# Side-chain replacements in a nanobody against 3-ketosteroid 9α-monooxygenase subunit A

The target was 3-ketosteroid 9α-monooxygenase subunit A from Nocardiaceae.

Target sequence: MTAVETGWHCLGPAEDYRDGRPHPIEAFGTKLVAFADRRGEIRILDARCPHMGGDLSYGSVVGDTLDCPIHRWRWDGNGEAAGGSPHPTPTRAWPTLERDHLLFVWHDPEDGPAPSNPR

Starting nanobody, numbered sequentially: EVQLVESGGGLVQAGGSLRLFCAASGFTFSNYNMAWLRQAPGKRREWVAYIDTKGRTLYADSVRDRFTISRDNAKNTVSLQMNSLKPEDTAIYFCAAWLIEVRGGTIILDGGYHWGQGTQVTVSS

Predicted structure:
Amino acid sequence: MTAVETGWHCLGPAEDYRDGRPHPIEAFGTKLVAFADRRGEIRILDARCPHMGGDLSYGSVVGDTLDCPIHRWRWDGNGEAAGGSPHPTPTRAWPTLERDHLLFVWHDPEDGPAPSNPR
Amino acid sequence: EVQLVESGGGLVQAGGSLRLFCAASGFTFSNYNMAWLRQAPGKRREWVAYIDTKGRTLYADSVRDRFTISRDNAKNTVSLQMNSLKPEDTAIYFCAAWLIEVRGGTIILDGGYHWGQGTQVTVSS
């Protein structure tokens, strides 16, 4: 699989991600994980935990965080550590947009900022 | 070669109806999510209606209860029934296709959208 186009990519109905579980996604040459916070906002992170390389998609959603299954480090929707060891290399947070009940994730191979509207 | 060809556009009076069709070829149609999008002059392309491979549908709030998307996997077509048309519905309408697979609970996104060339819908007052 080669590089994909820059833009908003549709992940289907947003409600599919609001069941309180992490949702693994293979996209853009890597593995991501989606989860919903307590307000129902859907967040997407790299699935690789920066602490020990665990796969966050096998963790649990705890409030506004996703915990790593290895050492229970918690990561918020911005990819920042929320309750683990103080050595805070954040994981990547991927921009999301919900428009008209659909979920979109932004991908720019050069990591440029997301525009506000899906194309 | 993937092709999406829209048809059924035209000029219609406000309050009227049209049915758009999209003929698809060059891919396994039943595996693709389908959508209608539209672009009015001077505006960005916006989504209108979505239908997944299992027939689940979603609509933009501006067209909910007026438009109905459907697909026919045997004929490789997706259609959009547009009722109670308003001048604000005037746009070029595009058919779009993309692949999302789910394997063992993992969503696999297979990059890129395919678009047709569009069909013009004009709604007069």
């Amino acid at each position: 699989m080669t590089a994909v186009e820059t833009g908003w990519h549709c992940l289907g109905p947003a409600e599919d991600y609001r069941d309180g579980r992490p949702h693994p996604i293979e996209a853009f040459g890597t593995k991501l994980v989606a989860f919903a916070d307590r307000r129902g906002e859907i967040r997407i992170l790299d699935a690789r935990c920066p602490h020990m390389g665990g796969d966050l998609s096998y963790g649990s959603v705890v409030g506004d965080t996703l915990d790593c299954p290895i050492h229970r480090w918690r990561w918020d929707g911005n990819g920042e550590a929320a309750g683990g060891s103080p050595h805070p290399t954040p994981t990547r947070a991927w921009p999301t947009l919900e428009r008209d009940h659909l979920l979109f994730v932004w991908h720019d191979p050069e990591d440029g900022p997301a525009p506000s509207n899906p194309r | 070669e993937v092709q999406l060809v829209e048809s059924g556009g035209g000029l219609v009076q406000a309050g009227g109806s049209l049915r758009l069709f999209c003929a698809a070829s060059g891919f396994t149609f039943s595996n693709y999510n389908m959508a209608w999008l539209r672009q009015a002059p001077g505006k960005r392309r916006e989504w209108v209606a979505y239908i997944d491979t299992k027939g689940r549908t979603l609509y933009a709030d501006s067209v909910r209860d007026r438009f109905t998307i459907s697909r026919d996997n045997a004929k490789n077509t997706v259609s959009l029934q547009m009722n109670s048309l308003k001048p604000e519905d005037t746009a070029i309408y595009f058919c779009a296709a993309w692949l999302i697979e789910v394997r063992g609970g993992t969503i696999i996104l297979d990059g890129g959208y395919h678009w047709g060339q569009g069909t013009q819908v004009t709604v007069s007052s």

Every structure and outcome described here was computed, and none was measured.

## Isoleucine 107 to tyrosine, isoleucine 108 to lysine

The predicted effect of these replacements in the binder's CDR3 was strongly negative. In the parent, here the starting nanobody, Ile107 lay against target Tyr17 and Ile25 and formed backbone hydrogen bonds with target Pro24 and Glu26, whereas Ile108 only grazed the target. Tyrosine may have been too bulky, but the variant had no reliable pose in which to check this.

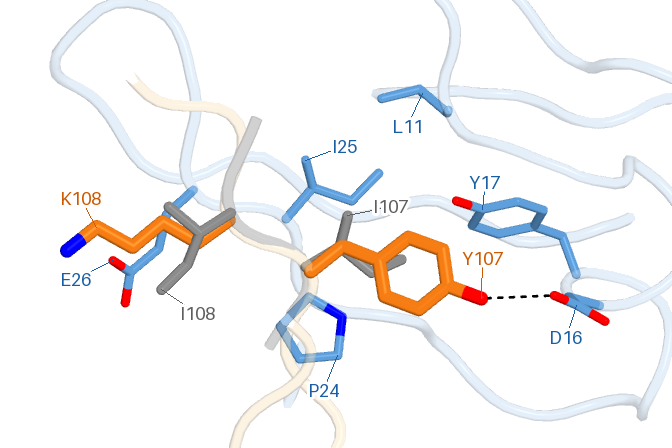
Isoleucine 107 to tyrosine and isoleucine 108 to lysine near target Tyr17, Ile25 and Glu26, with old side chains gray, new ones orange and target residues blue. Each close-up shows one of several predicted models, with close polar atoms joined by dashes; some don't hold up in repeat predictions, and the text doesn't count them.

## Threonine 106 to lysine, leucine 109 to threonine

This variant underperformed severely in silico and could not be placed with confidence. In the parent's CDR3, Thr106 rested on target Pro24, Ile25 and Glu26, and Leu109 on target His9, Ala27 and Phe28. A smaller, more polar residue at 109 might cover that largely hydrophobic patch poorly, although the lysine could also have contributed.

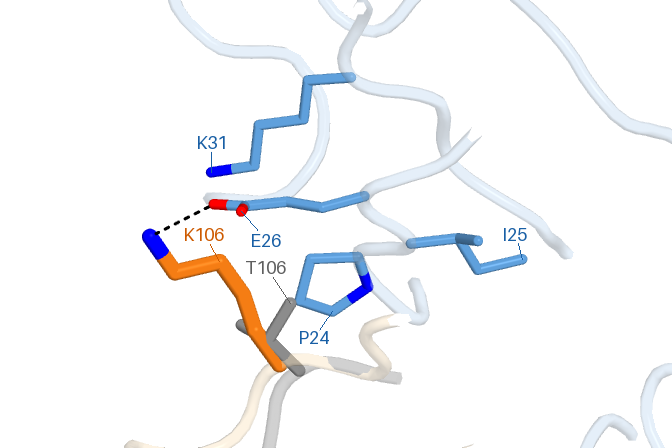
Threonine 106 to lysine beside target Pro24, Ile25, Glu26 and Lys31.

## Leucine 109 to asparagine, glycine 111 to asparagine

The two asparagines were expected to reduce affinity sharply, and no dependable pose emerged. Because the parent's Gly111 only brushed target Val4, losing the hydrophobic Leu109 seemed the likelier cause, though replacing glycine can also restrict a loop.

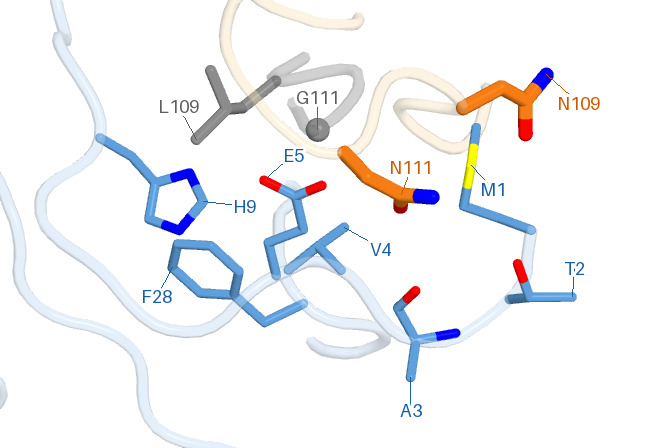
Leucine 109 to asparagine and glycine 111 to asparagine, laid onto the parent's pose near target Val4, His9 and Phe28.

## Leucine 58 to valine, threonine 106 to phenylalanine

This variant was expected to be a weaker binder. In CDR2, Val58 kept leucine's contacts with target Pro13, His101 and Leu102. Binder Phe106 reached target Lys31 but lost Ile25, while framework Trp47 moved from target Asp100 to Cys10. The altered packing suggested that the ring fitted less well than threonine, although neither replacement was tested alone.

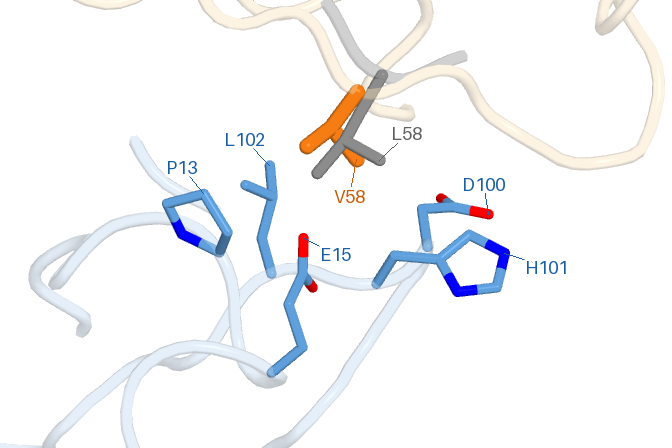
Leucine 58 to valine beside target Pro13, His101 and Leu102.

## Tryptophan 98 to tyrosine, glycine 112 to phenylalanine

These CDR3 replacements were predicted to diminish binding greatly. The parent's Trp98 leaned on target Cys10, while its Gly112 made no lasting contact. Either a smaller ring at 98 or new bulk at 112 might have unsettled the loop, but the pose was too uncertain to tell.

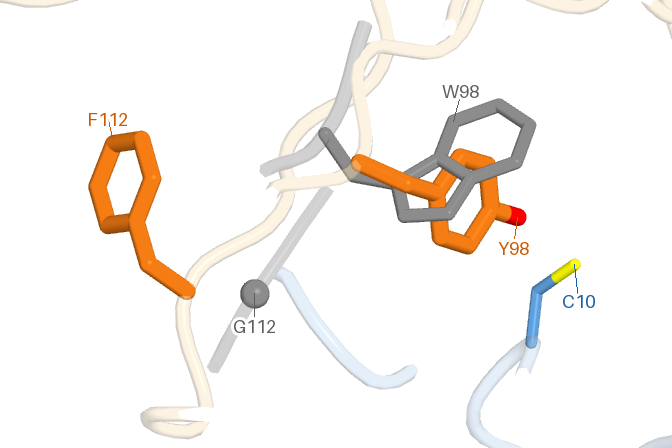
Tryptophan 98 to tyrosine and glycine 112 to phenylalanine, with target Cys10.

## Leucine 58 to tyrosine, tyrosine 113 to phenylalanine

The predicted effect was negative. Binder Tyr58 retained leucine's partners. In CDR3, Phe113 lost the hydrogen bond to the backbone of target Cys10, presumably for want of a hydroxyl, and merely skimmed target Thr2, Ala3 and His9. Binder Tyr50 and Leu109 also drew away from target Pro13 and His9, respectively.

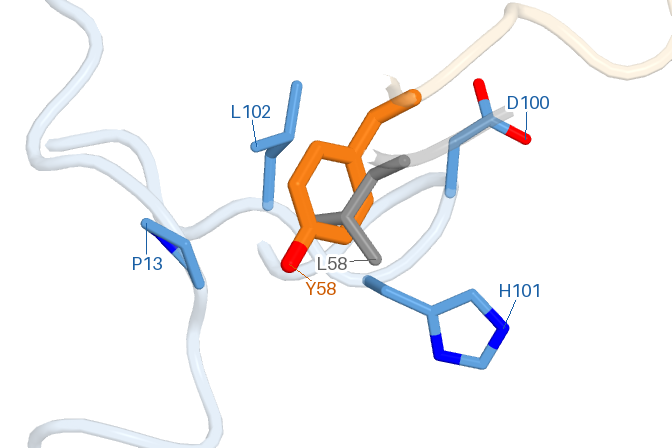
Leucine 58 to tyrosine near target Pro13, Asp100, His101 and Leu102.

## Leucine 58 to tryptophan, leucine 109 to aspartate

The variant underperformed in silico, and its pose shifted. Binder Trp58 made only glancing contact with target Pro13, Asp100 and His101. Binder Asp109 lost both leucine's packing and the backbone hydrogen bond with target Glu26, consistent with the cost of burying a charge against a nonpolar surface.

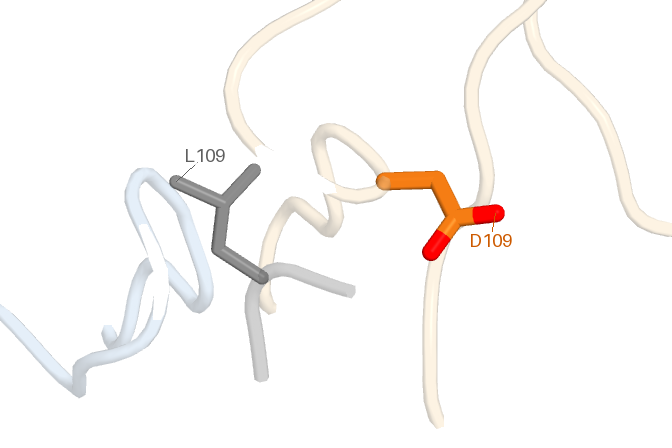
Leucine 109 to aspartate, with the parent laid onto the new pose and no target residue close enough to draw.

## Leucine 58 to tyrosine, isoleucine 100 to arginine

Reduced affinity was expected from this pair. In the parent's CDR3, Ile100 sat against target Leu11, a nonpolar partner that would probably suit arginine poorly. Without a trustworthy pose, however, the contacts could not explain the result.

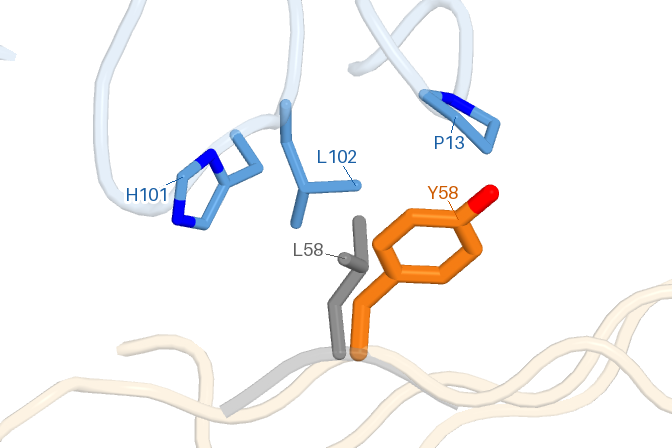
Leucine 58 to tyrosine, with target Pro13, His101 and Leu102.

## Leucine 109 to valine, glycine 111 to arginine

Together, these replacements were predicted to diminish binding. Binder Val109 kept its backbone bond to target Glu26 and touched Leu11 and Ala27, but no longer reached His9 or Phe28. Binder Arg111 took up both, through a backbone hydrogen bond and packing respectively, apparently without compensating. Framework Arg44 also approached target Arg99, a possible repulsion.

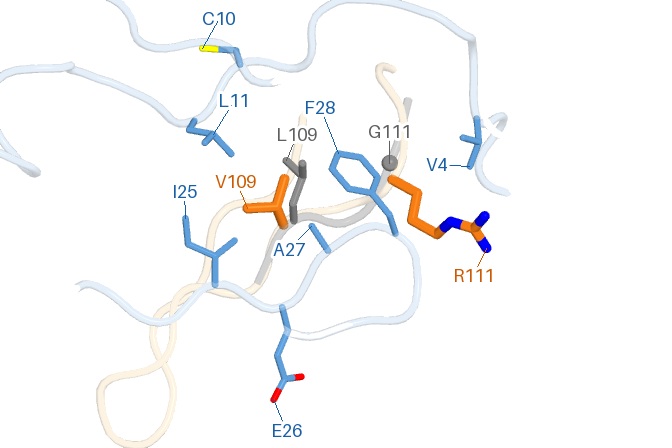
Leucine 109 to valine and glycine 111 to arginine near target Leu11, Glu26, Ala27 and Phe28.

## Leucine 58 to tyrosine, arginine 103 to glutamate

A weaker binder was expected here. Binder Tyr58 held target Pro13 but lost His101 and Leu102, and the hydrogen bond from binder Tyr113 to target Cys10 disappeared. Position 103 in CDR3 made no persistent contact in either form, which pointed toward the tyrosine without excluding the charge reversal.

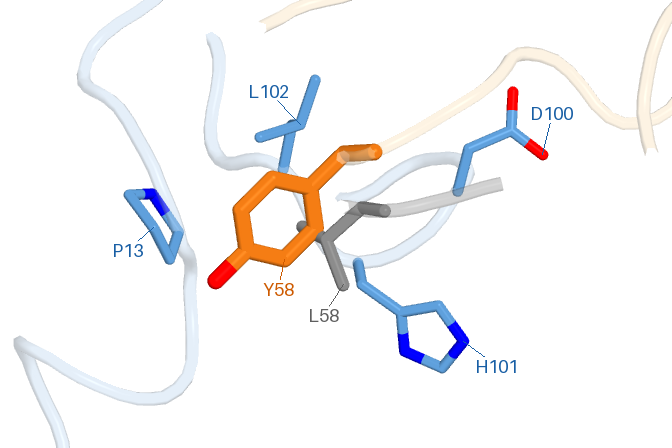
Leucine 58 to tyrosine, shown with target Pro13, Asp100, His101 and Leu102.

## Leucine 58 to valine, isoleucine 107 to threonine

This variant outperformed the starting nanobody in silico and became the parent. Val58 preserved leucine's contacts, while Thr107 gave up target Tyr17 but kept Ile25 and the backbone bonds. The gains appeared elsewhere: binder Trp98 formed a hydrogen bond to the backbone of target Cys10, and framework Asp61 left the like-charged target Asp100. Binder Trp47 also moved onto Cys10, but had done so in the unfavorable Val58/Phe106 variant, so that move alone seemed insufficient.

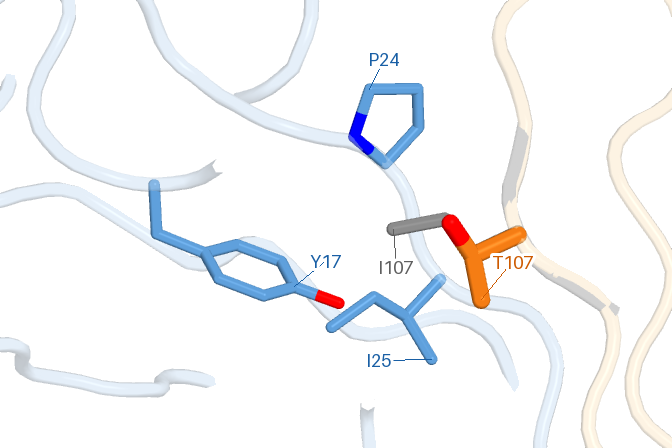
Isoleucine 107 to threonine beside target Tyr17, Pro24 and Ile25.

## Isoleucine 100 to glutamine, threonine 107 to valine

Against the new parent, the predicted effect was negative. Binder Val107 reproduced threonine's contacts, but Gln100 traded packing against target Leu11 for faint contact with Cys10, Leu11 and Gly12. Binder Trp98 also lost its hydrogen bond. The polar amide at 100 was therefore the more plausible cause.

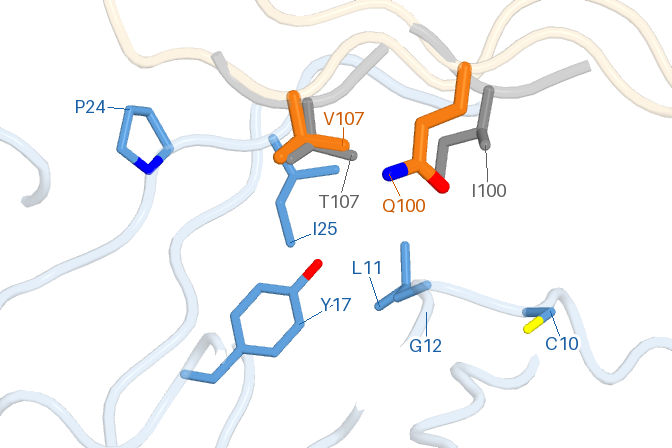
Isoleucine 100 to glutamine and threonine 107 to valine near target Leu11, Tyr17 and Ile25.

## Isoleucine 100 to leucine, threonine 107 to isoleucine

These replacements were expected to enhance affinity, and both were carried forward. Binder Leu100 stayed against target Leu11, and the restored Ile107 regained target Tyr17, which threonine and valine had not reached. Either that contact or leucine's different branching could have helped. The parent now differed from the start only by Val58 and Leu100.

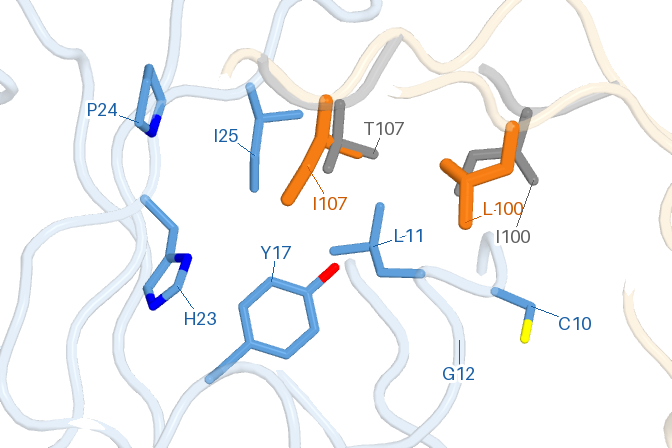
Isoleucine 100 to leucine and threonine 107 to isoleucine near target Leu11, Tyr17 and Ile25.

## Tyrosine 50 to alanine, isoleucine 108 to leucine

This variant was expected to be a much weaker binder, and its placement was unresolved. In the parent's CDR2, Tyr50 spanned target Cys10, Gly12, Pro13 and Leu102, whereas Ile108 scarcely met target Glu26. Removing the broad aromatic ring probably mattered more than the conservative replacement at 108.

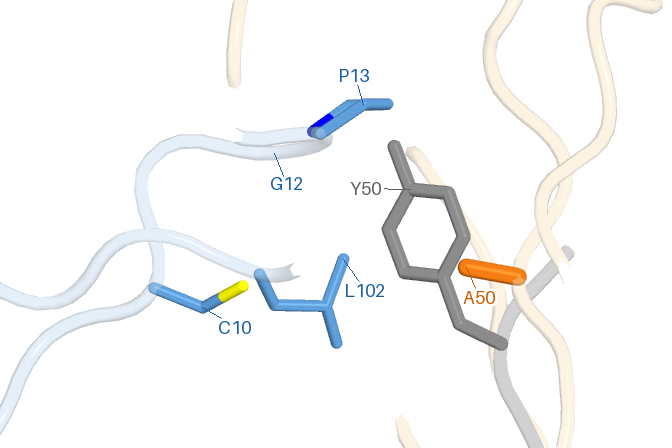
Tyrosine 50 to alanine, with target Cys10, Gly12, Pro13 and Leu102.

## Asparagine 33 to alanine, glutamate 101 to valine

The pair was predicted to boost binding and was retained. Neither position 33 in CDR1 nor 101 in CDR3 made sustained target contact before or after, although binder Leu109 gained packing against target Leu11. An indirect effect on loop shape was possible, but direct contacts did not explain the gain.

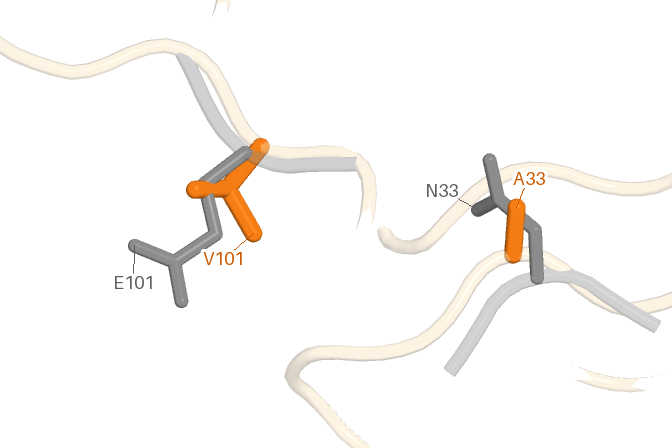
Asparagine 33 to alanine and glutamate 101 to valine, with no target residue close enough to draw.

## What the predictions favored

The best design carried Ala33, Val58, Leu100 and Val101. It far outperformed the starting nanobody in silico, with a confidently modelled interface.

Final sequence: EVQLVESGGGLVQAGGSLRLFCAASGFTFSNYAMAWLRQAPGKRREWVAYIDTKGRTVYADSVRDRFTISRDNAKNTVSLQMNSLKPEDTAIYFCAAWLLVVRGGTIILDGGYHWGQGTQVTVSS

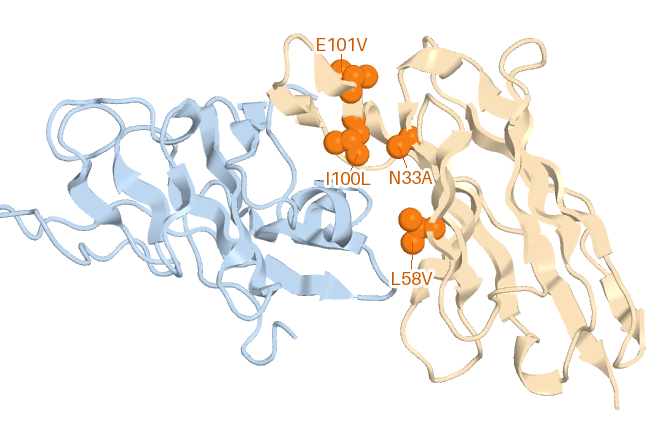
The final complex, with the target pale blue, the binder pale orange and side chains that differ from the start as orange spheres.

The predictions favored a CDR3 that paired its backbone with target Pro24 and Glu26 and supplied aliphatic side chains: Leu100 against target Leu11, Ile107 against target Tyr17 and Ile25, and Leu109 against target His9, Leu11, Ala27 and Phe28. Compact Thr106 lay alongside. The binder's aromatic Trp47, Tyr50, Trp98 and Tyr113 surrounded target Cys10, the last two hydrogen bonding to its backbone. In CDR2, Val58 covered target Pro13, His101 and Leu102, and Arg56 formed a salt bridge with target Asp16.

Because all replacements came in pairs, individual preferences remained inferences. The predictions favored keeping the binder's aromatic residues unchanged and avoiding polar or charged side chains at 100 and 109, a shorter one at 109, and large rings at 58, 106 and 107.